# Editing a nanobody against a nucleotide pyrophosphohydrolase

The surface this nanobody covers on the Reticulibacter mediterranei nucleotide pyrophosphohydrolase is mostly helical. It includes a cluster of acidic side chains, a neighboring hydrophobic patch and a polar loop. Both the complexes and the binding outcomes described here are computed, not measured.

Target sequence: MEVSEMILMTRRVTRLFDKLVDEWQPSVMVTELVGEVGTLADSIMIREGHRPPRKSNDTIDLEDDVVDVLFMLIRIADHYDIDLEQAYKNMILETHEKLERRLHDRTVSKNGTSWQSS

Starting nanobody: QVQLQESGGGLEQAGDSLRLSCAASGLTDSGRYMGWFRQAPGKEREFVAYISRDGGSTYYTNSVKGRFTISRDNAKNTVYLQMNSLKPEDTAVYYCARAKNFWRGILPEDVHYWGQGTQVTVSS

Modelled complex:
């Protein structure tokens, strides 16, 4: 599934949702995002042994927790007309190039310009 | 184990008010929302209202907006539905519900816990 398809599927769900309840304002979107991040954090802390397991049969479902956060981010991006795929591509490609250049500069600096010394 | 117990249903006249209560116990799950669904005879169970654990977020189905108010008392682990300006169309069994989040939990299939239901009947 491509990112563009994921966004289109989210819009279809959101349109149905908006027929049942009020269209969300940005303040609702960010509040719900924080809630989902809190749930994900708790699940990770339990899985990594930093918190005791929840009582009863509560099964940690990290898949649900992660996709719920992603859903909220897609909603926010769509509300502000952010091209999420392009913004992510730009960020990751720029970061990759900067890291390669930093590692190259470290290698060149260590070796110096010593064509006569070989 | 999570248990939900509704109360407050009854017979009312159109235009009257009624308050439903849902007492919750065994809240050991990750649910962030509690609220109400209703089921009229011959119809599917439908979302009515949700309130977040901290009480800061509330959501209503469009047909009850402005007439129904959801609230909670965390000291008593109880959620209330104040139903004003009742209409015959509000006649249904009202179910307390608990869900992880509101957008999944608007669908009955994604509700984690249900109460037993309380009947509300509104005559004209």
């Amino acid at each position: 599934m491509e990112v563009s398809e994921m966004i289109l599927m989210t819009r279809r769900v959101t349109r149905l949702f908006d027929k049942l309840v009020d269209e969300w304002q940005p303040s609702v979107m960010v509040t719900e995002l924080v809630g989902e991040v809190g749930t994900l954090a708790d699940s990770i802390m339990i899985r990594e042994g930093h918190r005791p397991p929840r009582k009863s049969n509560d099964t940690i479902d990290l898949e649900d927790d992660v996709v719920d956060v992603l859903f909220m981010l897609i909603r926010i991006a769509d509300h502000y007309d952010i091209d999420l795929e392009q913004a992510y591509k730009n960020m990751i490609l720029e970061t990759h190039e900067k890291l390669e250049r930093r590692l190259h500069d470290r290698t060149v600096s260590k070796n110096g310009t010593s064509w006569q010394s070989s | 184990q999570v248990q939900l117990q509704e109360s407050g249903g009854g017979l009312e006249q159109a235009g009257d008010s009624l308050r439903l209560s849902c007492a919750a116990s065994g809240l050991t799950d990750s649910g962030r929302y509690m609220g109400w669904f209703r089921q009229a005879p011959g119809k599917e169970r439908e979302f009515v209202a949700y309130i977040s654990r901290d009480g800061g977020s509330t959501y209503y189905t469009n047909s009850v907006k402005g007439r129904f108010t959801i609230s909670r008392d965390n000291a008593k682990n109880t959620v209330y539905l104040q139903m004003n300006s009742l209409k015959p169309e509000d006649t249904a069994v009202y179910y307390c519900a608990r869900a992880k989040n509101f957008w999944r939990g608007i669908l009955p299939e994604d509700v984690h816990y249900w109460g037993q239901g309380t009947q509300v009947t509104v005559s004209s």

Residues are numbered sequentially along each chain, without an antibody numbering scheme. Target residues are labeled as such, and all others belong to the nanobody. Each variant is built on and compared with the baseline, the best design so far.

## 1. Y33E/R104G

Y33 in CDR1 lies against target E32 and hydrogen-bonds to it, while R104 in CDR3 forms salt bridges with target D64 and D68. The pair of edits is expected to reduce affinity sharply and is dropped.

No reliable binding arrangement emerges. Adding an acid and removing a base probably both suit this acidic surface poorly, though their effects cannot be separated.

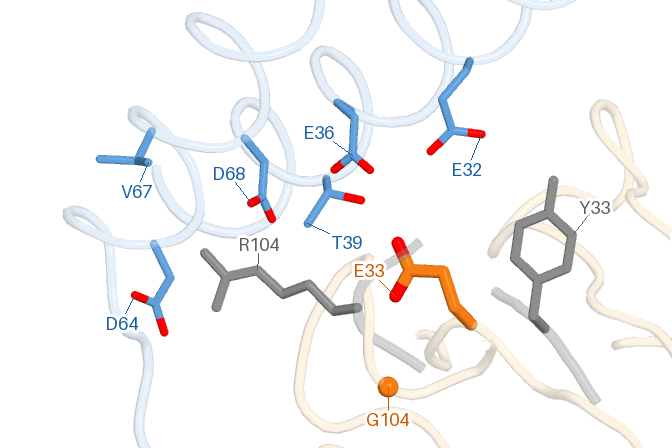
Y33E/R104G near target E32, D64 and D68, with old side chains in gray, new ones in orange and target residues in blue. Throughout, dashed lines are the polar contacts of just the one model drawn; the text counts only contacts that most of the models share.

## 2. T28S/S57D

T28 in CDR1 rests against target K55, and S57 in CDR2 grazes target T31 and E32. Predicted affinity falls, so the baseline stays.

S28 keeps the contact with target K55, but D57 puts a negative charge near target E32. Repulsion is a plausible cause, although neither edit is tested alone.

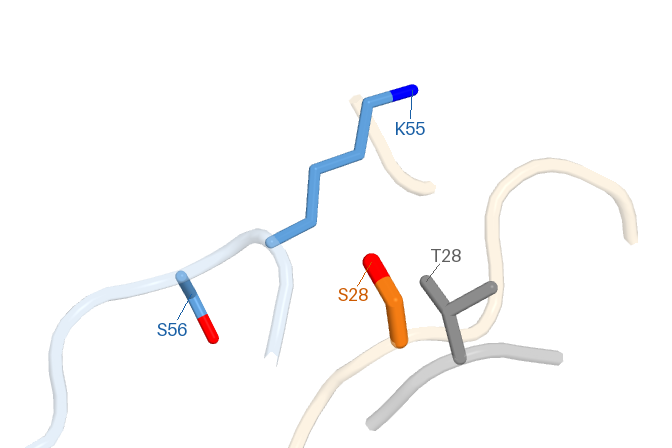
T28S beside target K55 and S56.

## 3. D29S

D29 in CDR1 only brushes target R54 and D58. Serine is expected to leave affinity about the same and is not kept.

S29 finds no lasting partner, suggesting that the aspartate contributes little here.

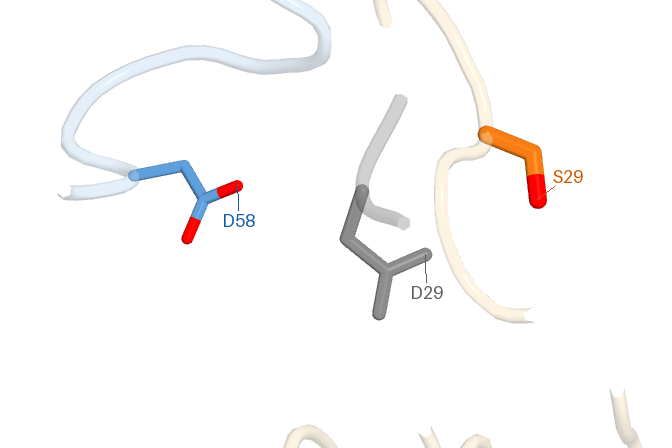
D29S near target D58.

## 4. S30R/G31D

In CDR1, S30 touches target R54, while G31 has no consistent contact. Together these edits are expected to enhance affinity, and the variant becomes the baseline.

R30 still touches target R54, but adds a salt bridge with target D65 and hydrogen bonds to target S43 and the backbone of target T59. D31 stays out of contact. Arginine's reach is the likelier explanation, though an indirect effect of D31 remains possible.

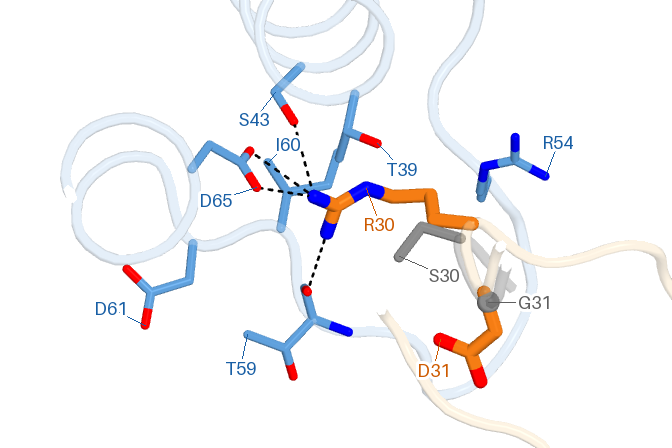
S30R/G31D with target S43, R54, T59 and D65.

## 5. R32H

R32 in CDR1 forms salt bridges with target E32 and E36 and lies over target G35. Histidine is predicted to reduce affinity, so arginine stays.

H32 makes only a hydrogen bond to target T39. Shorter and mostly neutral, it probably cannot replace arginine's pairing with the glutamates.

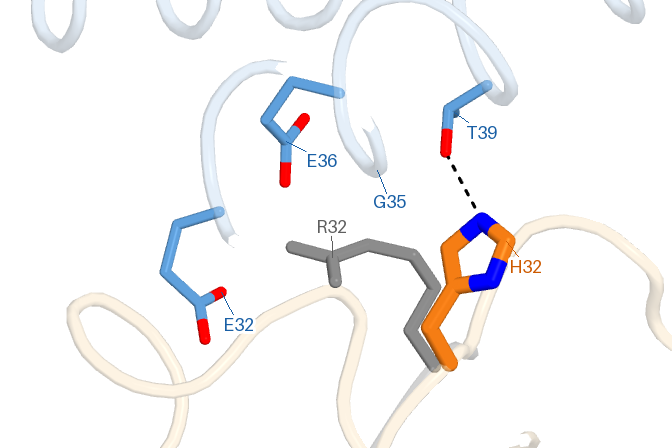
R32H among target E32, G35, E36 and T39.

## 6. L27Q

L27 in CDR1 makes glancing contact with target K55. Expected affinity hardly moves, and the baseline is retained.

Q27 merely skims target S56, so this position appears to remain peripheral. A new salt bridge between D29 and target R54 brings no evident benefit.

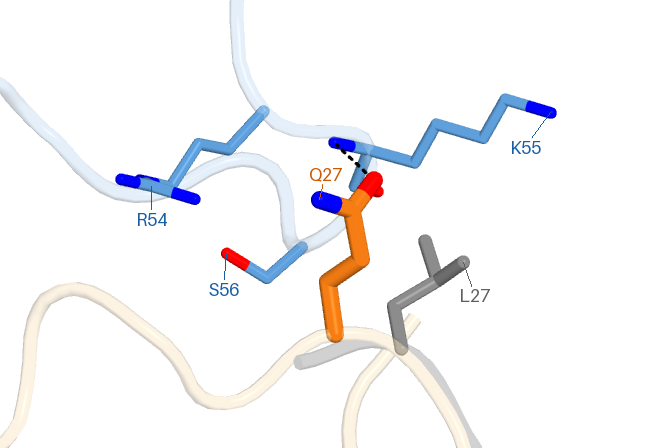
L27Q beside target R54, K55 and S56.

## 7. R30Y

R30 touches target R54, pairs with target D65 and hydrogen-bonds to target S43 and T59. With tyrosine, predicted affinity is essentially unchanged, and R30 is kept.

Y30 lies against target T39, R54 and D65, hydrogen-bonding to the last and to the backbone of target D61. A large side chain that donates hydrogen bonds may be enough here, even without a charge.

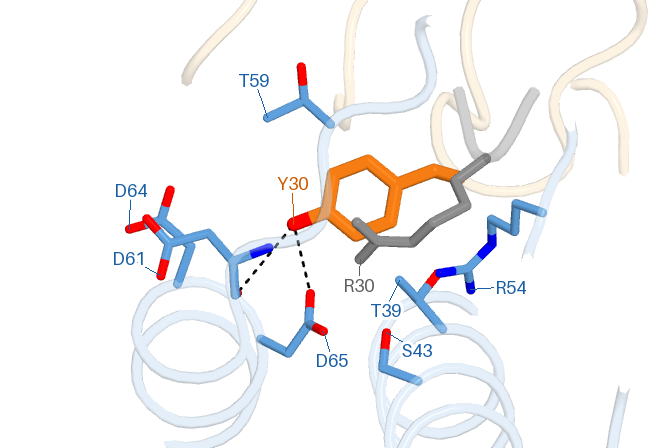
R30Y with target T39, R54, D61 and D65.

## 8. N101Y

N101 in CDR3 sits against target E36 and hydrogen-bonds to it and to target D68. This edit is expected to reduce affinity and is set aside.

Y101 makes its own hydrogen bonds to target D65 and D68, but R32 and K100 lose their salt bridges with target E36. The ring probably crowds its neighbors, costing more than it adds.

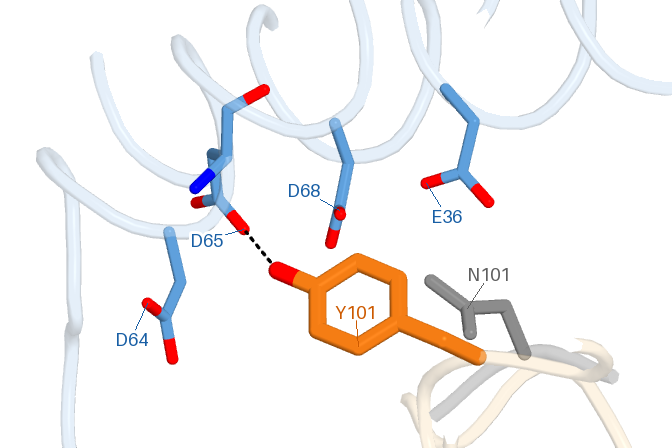
N101Y among target E36, D64, D65 and D68.

## 9. N101H/Y113N

N101 links target E36 and D68, while Y113, at the end of CDR3, has no stable contact. Modeled affinity declines, leaving the baseline in place.

H101 preserves the hydrogen bonds and N113 remains unengaged, but F102 loses contact with target V21, and W103 with target E36 and D68. A ring at 101 may again disturb its neighbors, although Y113N could also contribute.

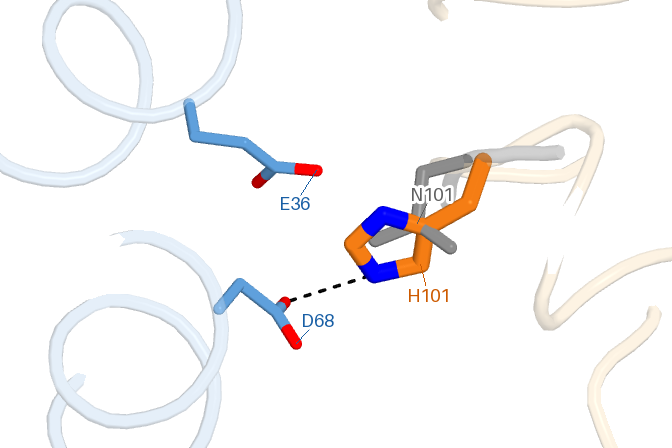
N101H between target E36 and D68.

## 10. F102V

F102 in CDR3 rests on target V21 and W24. Valine is expected to enhance affinity and is carried forward.

V102 contacts target F17 instead, while D29 gains a salt bridge with target R54 and approaches target D42. The smaller hydrophobic side chain may let CDR3 settle more comfortably, but the contacts alone do not explain the gain.

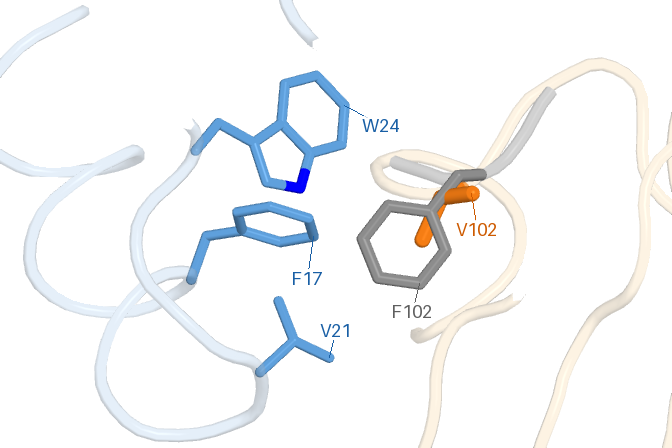
F102V with target F17, V21 and W24.

## 11. D29S

In this baseline, D29 forms a salt bridge with target R54 but also sits near the negative charge of target D42. Little change in affinity is predicted, so D29 remains.

S29 hydrogen-bonds to target R54. Giving up both an attraction and a repulsion may roughly balance out.

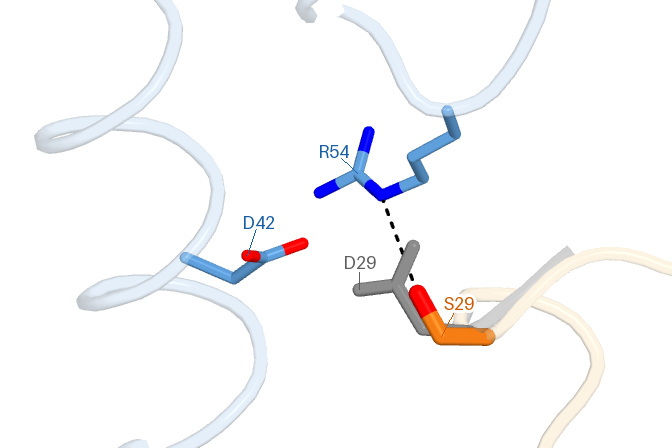
D29S with target D42 and R54.

## 12. R32Y/N101Y

R32 pairs with target E32 and E36, and N101 hydrogen-bonds to target E36 and D68. A large drop in affinity is expected, and neither edit is kept.

The model gives no dependable placement for the nanobody. Losing a positive charge while crowding the acidic cluster with rings would fit the earlier results at both positions.

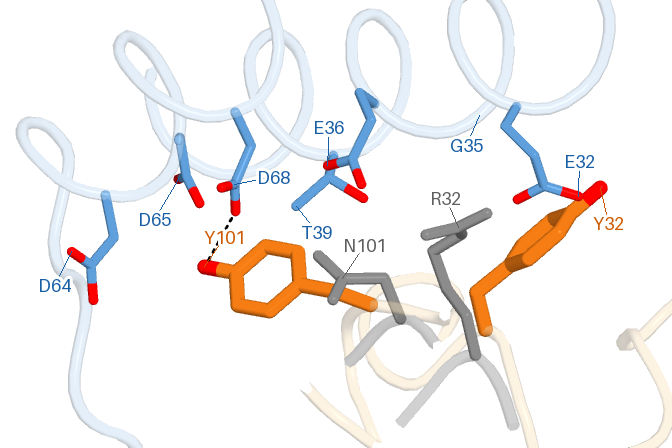
R32Y/N101Y near target E32, E36, D65 and D68.

## 13. R30G/Y59D

R30 pairs with target D65 and lies against the similarly charged target R54. Y59 in CDR2 touches target W24 and V28 and hydrogen-bonds to target E32. The combination is expected to reduce affinity, so the baseline holds.

G30 scarcely reaches the target. D59 contacts target V21 and D22, bonding to the latter's backbone but approaching its negative charge, and Y33 loses its hold on target E32. Either edit could account for the decline.

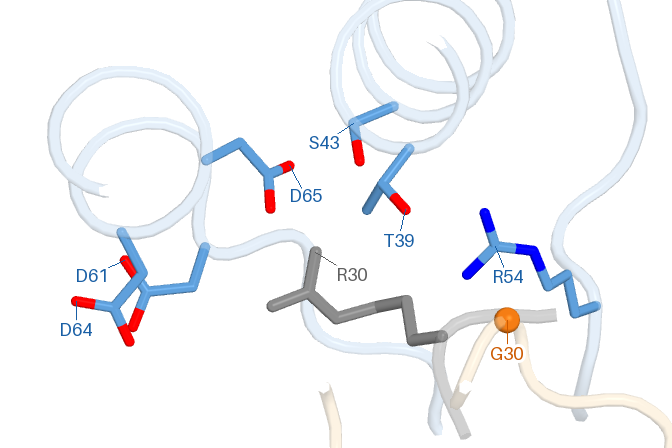
R30G near target T39, R54 and D65.

## 14. L27P/W103F

L27 has no persistent contact in this baseline. W103 in CDR3 spans target W24, F71 and M72 as well as the acidic target E32, E36 and D68. Affinity is predicted to rise, making this variant the baseline.

P27 rests against target K55 and S56, while F103 meets only hydrophobic partners, target V13, F17 and F71. V102 also gains target W24, and Y113 hydrogen-bonds to target D58. Phenylalanine may fit the patch better and proline may steady CDR1, but neither can be credited alone.

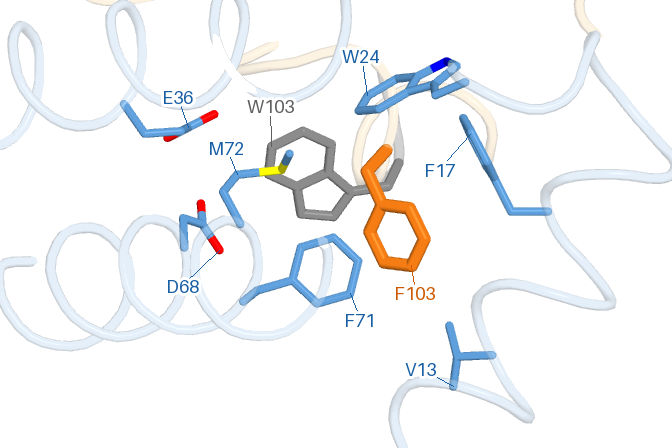
W103F with target V13, F17, W24 and F71.

## 15. D29S/R53E

D29 now lies near the negative charge of target D58, and R53 in CDR2 has no regular partner. Expected affinity stays level, and the edits are not adopted.

S29 hydrogen-bonds to target D58, while E53 stays clear of the target, which probably explains why the charge reversal is tolerated.

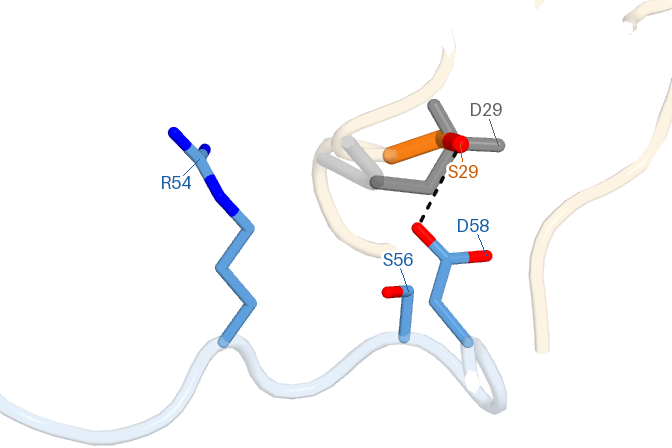
D29S near target R54, S56 and D58.

## 16. D29S

This edit alone removes the acid facing target D58. Predicted affinity is much the same, and the baseline stands.

S29 again hydrogen-bonds to target D58, and R30 now touches that residue too. Solvent may screen the original repulsion, leaving little to gain.

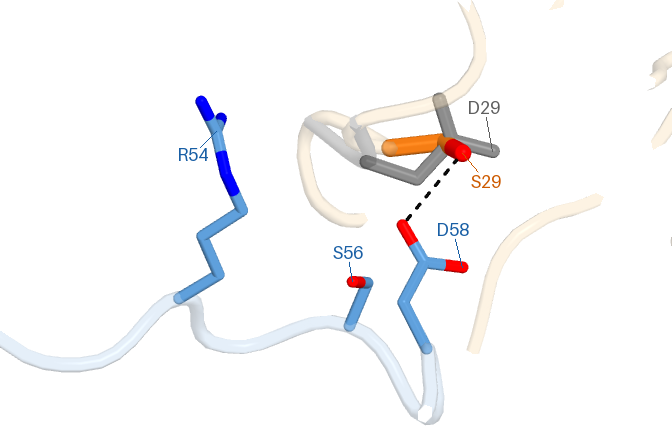
D29S beside the loop carrying target R54, S56 and D58.

## 17. D29S/M34T

D29 faces target D58, while M34 in CDR1 makes no sustained target contact. No appreciable shift in affinity is expected, so neither edit is retained.

S29 makes the same hydrogen bond and T34 stays off the interface, consistent with both edits mattering little.

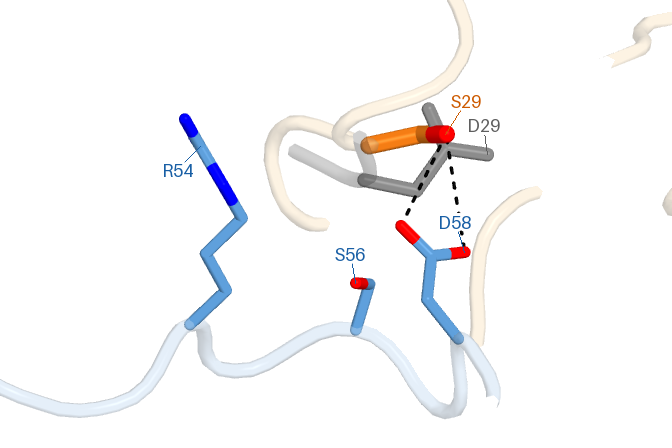
D29S with target R54, S56 and D58.

## What this target wants

The best design is variant 14, carrying L27P/S30R/G31D/F102V/W103F. Its modeled interface is confident, and its predicted affinity is far above that of the starting nanobody.

Final nanobody: QVQLQESGGGLEQAGDSLRLSCAASGPTDRDRYMGWFRQAPGKEREFVAYISRDGGSTYYTNSVKGRFTISRDNAKNTVYLQMNSLKPEDTAVYYCARAKNVFRGILPEDVHYWGQGTQVTVSS

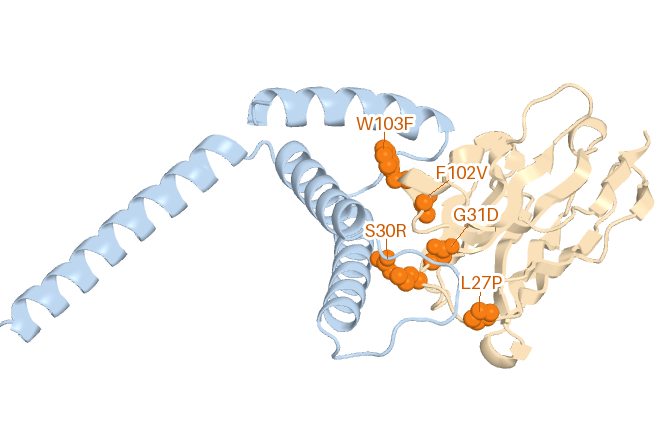
The final complex, with the target in pale blue, the nanobody in pale orange and side chains that differ from the start as orange spheres.

The predictions favor positive charges and hydrogen-bond donors facing the acidic cluster of target E32, E36, D64, D65 and D68. R32, K100 and R104 supply salt bridges, Y33 and Y59 bond to target E32, and a compact N101 fits between target E36 and D68. Position 30 suits a long donor that reaches target D65, either arginine or tyrosine.

At the hydrophobic patch of target V13, F17, L20, W24 and F71, the favored design uses V102, F103 and I106, and valine does better than the larger phenylalanine at 102. P27 meets the target loop, though its benefit is not separated from that of F103. Position 29 accepts aspartate or serine.

The predictions argue against rings at 101 and against replacing R32. Acids at 33, 57 or 59 also look best avoided, although each was tried only alongside another edit.